# Designing a nanobody against a bacterial HicB family protein

Target, a HicB family protein: MKFNVTLDRDEDGAWIVECPSIPGCVSQGQTKEEALENIKDAIAACLQVRAERGLPLTIETHQVEVVA

Starting nanobody: QVQLVESGGGSVQAGGSLRLSCAASGSTDDILAMGWFRQAPGKEREGVAALNLITGRTYYANSVKGRFTVSLDNAKNTVYLQMNSLKPEDTALYYCAANENFNFLYWKPSAYDYWGQGTQVTVSA

Predicted starting complex, target first:
């Protein structure tokens, strides 16, 4: 499965990575590459827990167009 | 409703080893991750090691990589921190922490819902 993730930096310079289609799913790394690897582990854990709790694996995400 | 109790701290000479234990009790079924932090006098509390309890993956601060190992005894709800090749700069009060949310920011104290009281580790030169 493929997931879109967001990358941003925190106040300490660490890379924070979130998976928007999975509520609360967040991880980090000292580099972008490390953060992208670590979010895979977080996604795997979140999917397993959501399945065990009988929840939908993900929530809906959509793209919208904004005219600037 | 989760209680965490650390044990295994003590005094050791540089180059020595200690094994810390963190026993979890109470409503432990919803814990998703556990971590080890340490705080030396006058210093900020810093992350040392962490374990994703769902996947089994472990994480280590660069300062302890290759020297410290996290492991889990599921039957006892106990996480261990094996500390080898100890240095005087490892001297600190060591805390165990646990969370029940999907926040896997292992090095942020705010990611953790429960904390132990700590166990002292002292490493002499």

The site on the target includes a helical stretch from E37 to R53, a loop and strand from I22 to Q28, and nearby D10, D12 and I16. The nanobody's CDR1 and CDR2 face the helix, while CDR3 spans helix and strand. Numbering runs sequentially along each chain, not by an antibody scheme.

All structures and binding outcomes here are computed, not measured. Each trial alters the working design, the best nanobody so far.

## Trial 1: T55S, F104I

What happens when CDR2 loses a methyl group and CDR3 a ring? The pair is predicted to be severely damaging, leaving no reliable pose. T55 hydrogen-bonds to target D41, while F104 covers target A42 and A45. Their small side chains may suit a flat ring, but either change could be responsible.

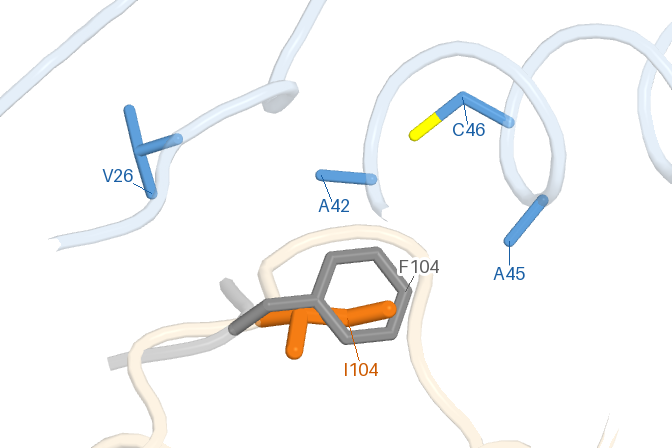
F104I near target V26, A42, A45 and C46, with the old side chain gray, the new one orange and target residues blue. These views use one predicted model apiece and draw its polar contacts as dashes; only those that persist from model to model count as bonds in the text.

## Trial 2: D30E, Y59W, K108R

Can three chemically similar residues stand in? They are predicted to weaken binding sharply, and the pose becomes uncertain. D30 pairs with target R53, K108 with target D10 and D12, and Y59 hydrogen-bonds to target D41. The charges survive, but tryptophan lacks the hydroxyl, a possible cause.

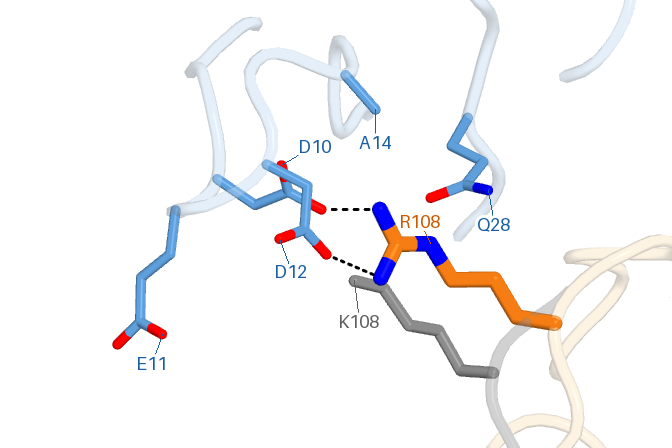
K108R near target D10, E11 and D12.

## Trial 3: D30M, I54L, T55V

How does a more hydrophobic surface fare? It is predicted to impair binding greatly, with no dependable pose. Methionine cannot keep the salt bridge to target R53, nor valine the hydrogen bond to target D41. Leucine also reshapes the contact with the helix, so blame cannot be assigned.

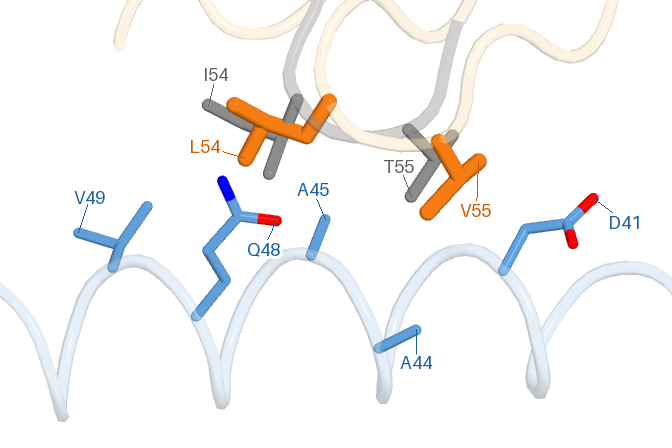
T55V and I54L near target D41, A45, Q48 and V49.

## Trial 4: F104V, W107V

What if two CDR3 aromatics become valine? Binding is predicted to weaken drastically, and placement is uncertain. W107 only grazes target Q28, whereas F104 lies on the helix and bonds backbone to backbone with target V26. F104V is the likelier cause, though W107 may support the loop.

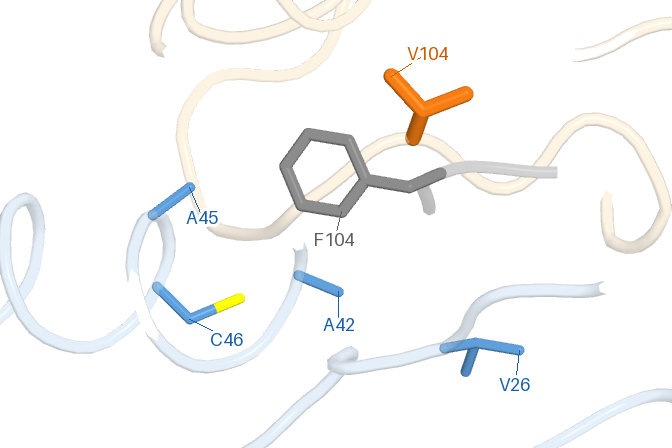
F104V near target V26, A42, A45 and C46.

## Trial 5: D30S, F102G, F104P

What do serine, glycine and proline do here? Together they are predicted to be highly damaging, yielding no trustworthy pose. Serine removes the charge facing target R53, and glycine the ring against target G24, C46, V49 and R50. Proline has no backbone NH to offer the target's strand.

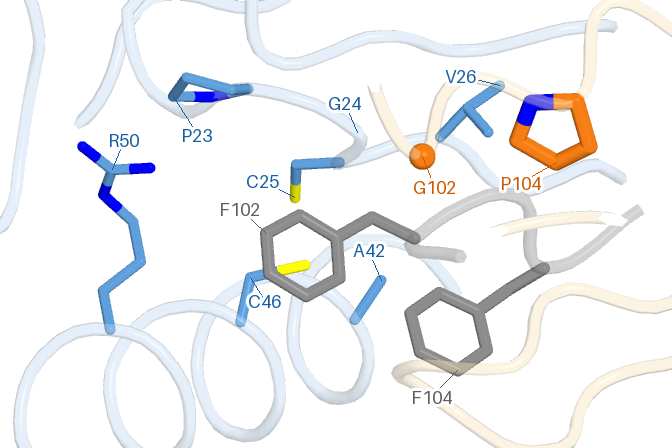
F102G and F104P near target G24, V26, A42 and C46.

## Trial 6: I54V

Does one carbon matter at this CDR2 position? The change is predicted to be tolerated, with binding about level. Valine touches target A45, Q48 and V49 just as isoleucine does, so the extra carbon seems dispensable. The working design keeps I54.

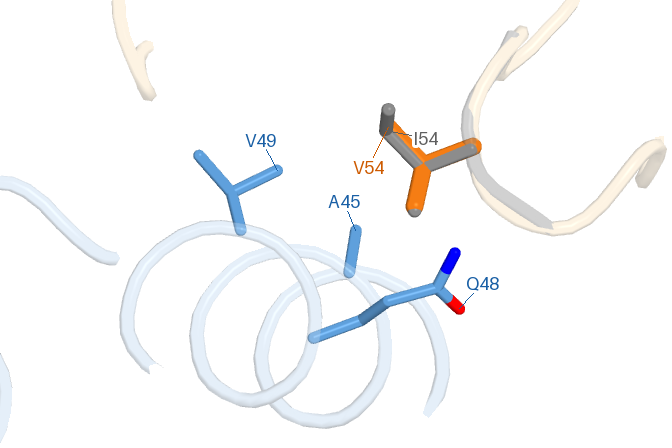
I54V near target A45, Q48 and V49.

## Trial 7: N52L, Y59L, L105I

Can aliphatic residues serve at all three positions? They are predicted to impair binding severely, and no clear pose emerges. N52 and Y59 both hydrogen-bond to target D41, which leucine side chains cannot do. Isoleucine also shifts the branching against target I16 and V26 to Q28.

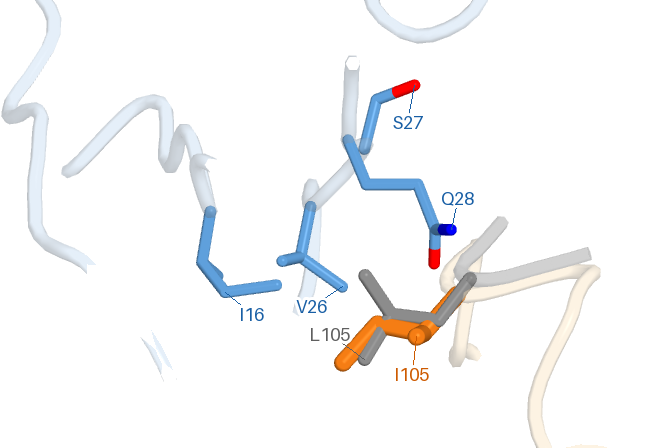
L105I, laid onto the earlier design's pose, near target I16, V26, S27 and Q28.

## Trial 8: L32M, L105R

What follows from longer side chains in CDR1 and CDR3? They are predicted to strengthen binding, and both enter the working design. M32 rests against target V49, which leucine only brushed. R105 keeps leucine's strand contacts and adds a salt bridge to target D10, plausibly because arginine combines a hydrocarbon stem with a charged tip. F102 also gains a backbone hydrogen bond with target V26, while Y59 leaves target N38.

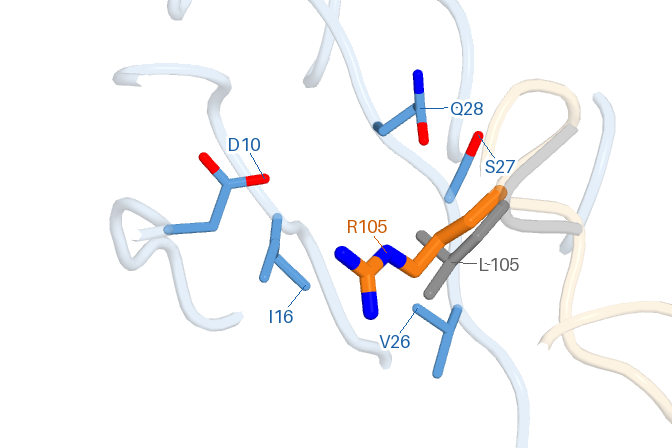
L105R near target D10, I16, V26 and Q28.

## Trial 9: I54V, F102W, N103Y

Is there room for larger CDR3 rings alongside the valine? The combination is predicted to be very damaging, with no reliable pose. I54V alone was neutral, so suspicion falls on CDR3. Tryptophan may crowd F102's niche between the target's loop and helix, or tyrosine may not fit where N103 skims target G24 and V26.

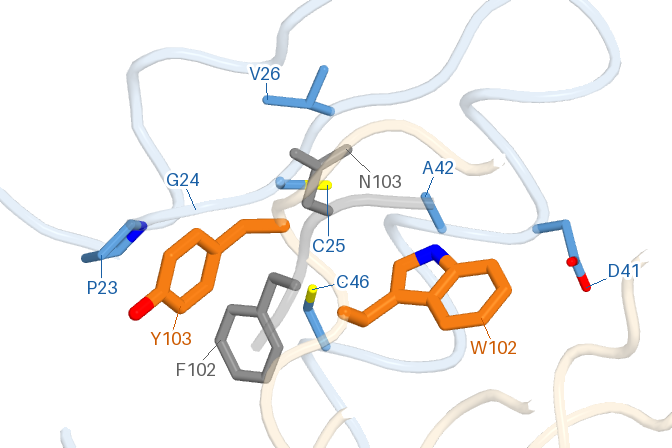
F102W and N103Y near target G24, C25, V26 and C46.

## Trial 10: I54V, T58P, F102Y

How about valine, a CDR2 proline and an added CDR3 hydroxyl? This set is predicted to improve binding and is carried forward. Y102 keeps phenylalanine's contacts except target V49, while M32 gains target A45 and Y59 regains target N38. P58 makes no lasting contact but may stiffen its loop. No single change can take the credit.

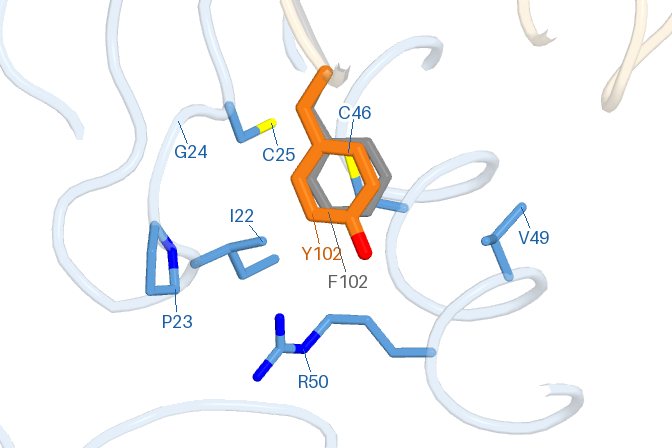
F102Y near target I22, G24, C25, C46 and R50.

## Trial 11: Y59H, Y106F

What if two tyrosines are replaced? Predicted binding is much weaker. H59 still hydrogen-bonds to target D41, but both it and R57 lose target N38, and M32 loses target A45. Y106 only grazed target D41, so the smaller ring at 59 is the likelier cause.

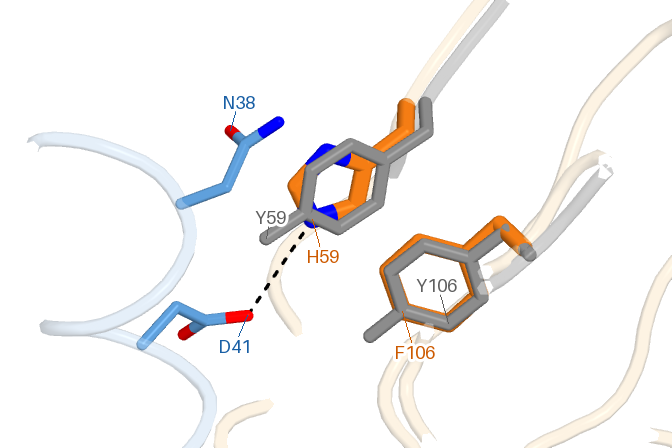
Y59H and Y106F near target N38 and D41.

## Trial 12: D29S, Y102F, R105M

What comes of removing two charges and a hydroxyl? This is predicted to weaken binding. M105 keeps the strand contacts but loses the salt bridge to target D10 and a hydrogen bond to target Q28. F102 trades target I22, G24 and C25 for V49. Position 29 has no stable contact either way, so the CDR3 losses offer the readier explanation.

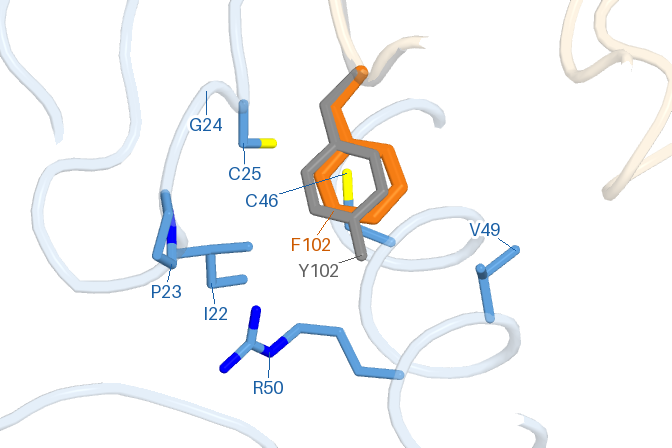
Y102F near target I22, G24, C25 and V49.

## Trial 13: E100V

Can a CDR3 residue without a steady target contact matter? The change is predicted to be advantageous, and the working design adopts it. Valine makes no steady contact either, so contacts do not explain the gain. Shedding a negative charge may help against this acidic site.

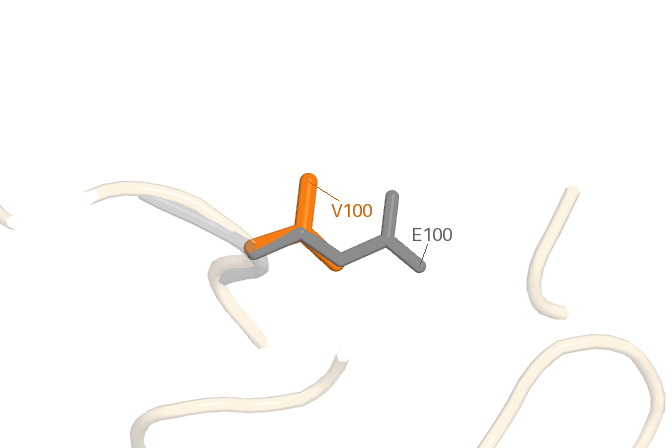
E100V, with no target residue close enough to draw.

## Trial 14: R57Y, R105L

What happens without these two arginines? Their replacement is predicted to impair binding greatly. Y57 still touches target D41 but loses the hydrogen bond to target N38. L105 retains the strand contacts but forfeits salt bridges to target D10 and E11 and the hydrogen bond to Q28. As in trial 12, nonpolar contact alone seems a poorer match here.

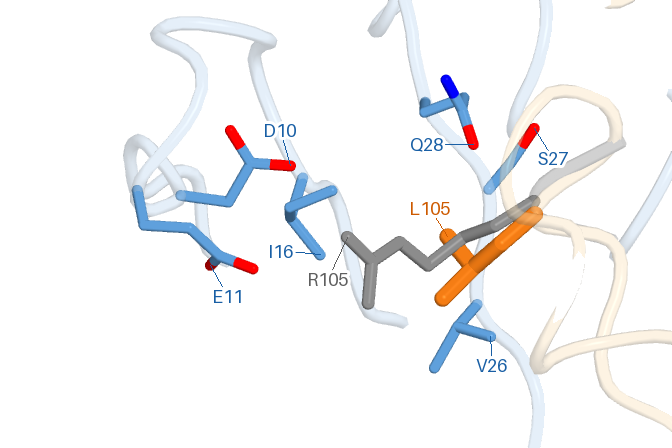
R105L near target D10, E11, V26 and Q28.

## Trial 15: M32F, V54I, Y59W

Does more bulk suit the helix? It is predicted to be severely damaging, leaving the pose in doubt. Isoleucine at 54 worked earlier, which points to the rings. F32 may crowd target A45 and V49, and W59 again removes a hydroxyl that bonds to target D41.

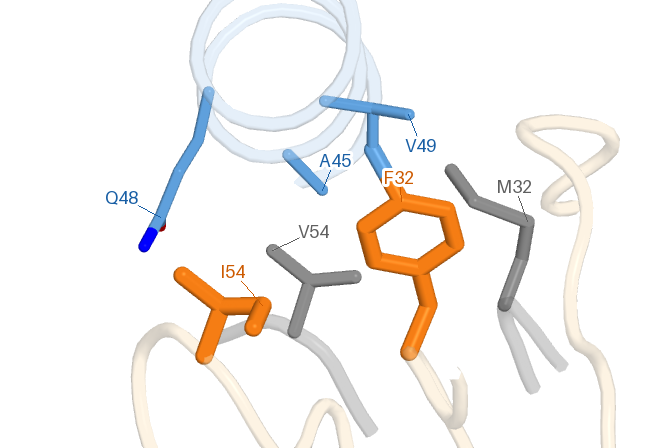
V54I and M32F near target A45, Q48 and V49.

## Trial 16: L53A, Y106F

What does trimming two peripheral side chains do? It is predicted to strengthen binding, and both changes are kept. Neither new residue touches the target steadily, and K108 even loses a salt bridge to target E11, so contacts leave the gain unexplained. The result does further implicate Y59H in trial 11.

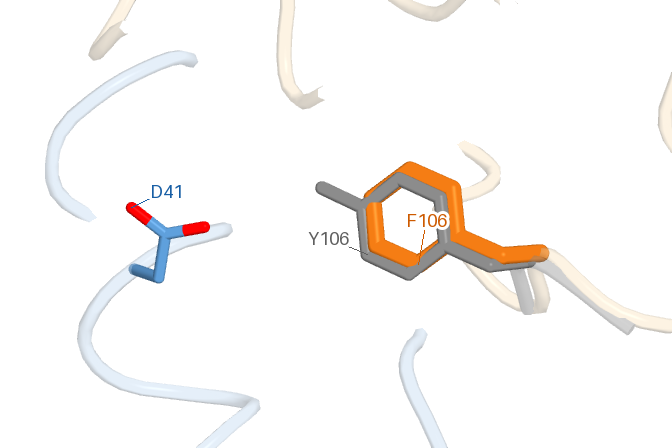
Y106F near target D41.

## Trial 17: N52K, V54S, F104Y

Can lysine and two hydroxyls fit against the helix? Binding is predicted to weaken sharply, with no dependable pose. N52 hydrogen-bonds to both the backbone and side chain of target D41, an arrangement lysine may be too long to copy. Serine and tyrosine also bring polar groups to the nonpolar patch around target A45.

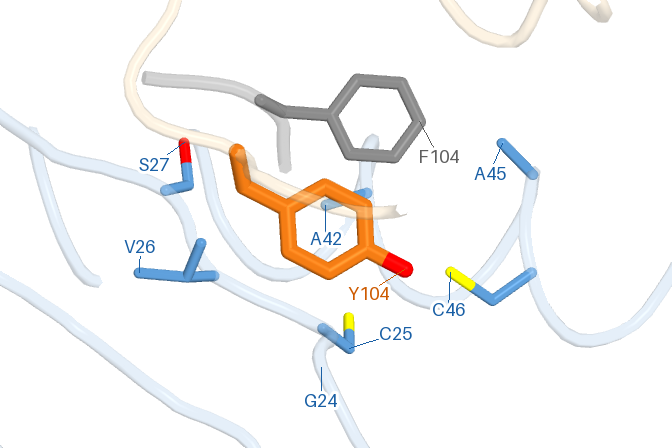
F104Y, laid onto the earlier design's pose, near target V26, A42, A45 and C46.

## What this target wants

The best design comes from trial 16 and carries L32M, L53A, I54V, T58P, E100V, F102Y, L105R and Y106F. It is predicted to bind far better than the start, with a confidently modelled interface.

Final sequence: QVQLVESGGGSVQAGGSLRLSCAASGSTDDIMAMGWFRQAPGKEREGVAALNAVTGRPYYANSVKGRFTVSLDNAKNTVYLQMNSLKPEDTALYYCAANVNYNFRFWKPSAYDYWGQGTQVTVSA

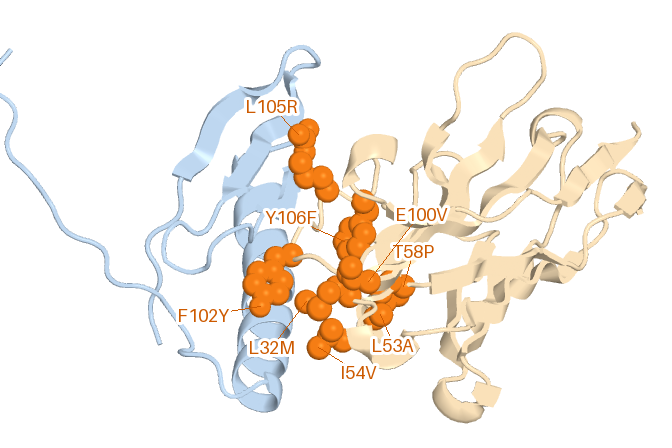
The final complex, with the target pale blue, the nanobody pale orange and side chains that differ from the start as orange spheres.

The predictions favor polar partners around target N38 and D41, supplied by the nanobody's N52, T55, R57 and Y59. The patch at target A45 and V49 suits moderate hydrophobic residues: methionine at 32 and valine or isoleucine at 54. In CDR3, they favor tyrosine at 102 and phenylalanine at 104, both bonded through the backbone to target V26. Opposite charges complete the interface, with R105 and K108 facing target D10 and D12, and D30 facing target R53. Off the interface, valine at 100 is preferred to glutamate.

The predictions discourage replacing F104 or Y59, removing hydrogen bonds to target D41, taking the charge from R105, and adding larger rings at 32 or 102. These warnings all come from combined changes, so each is an inference about the individual position.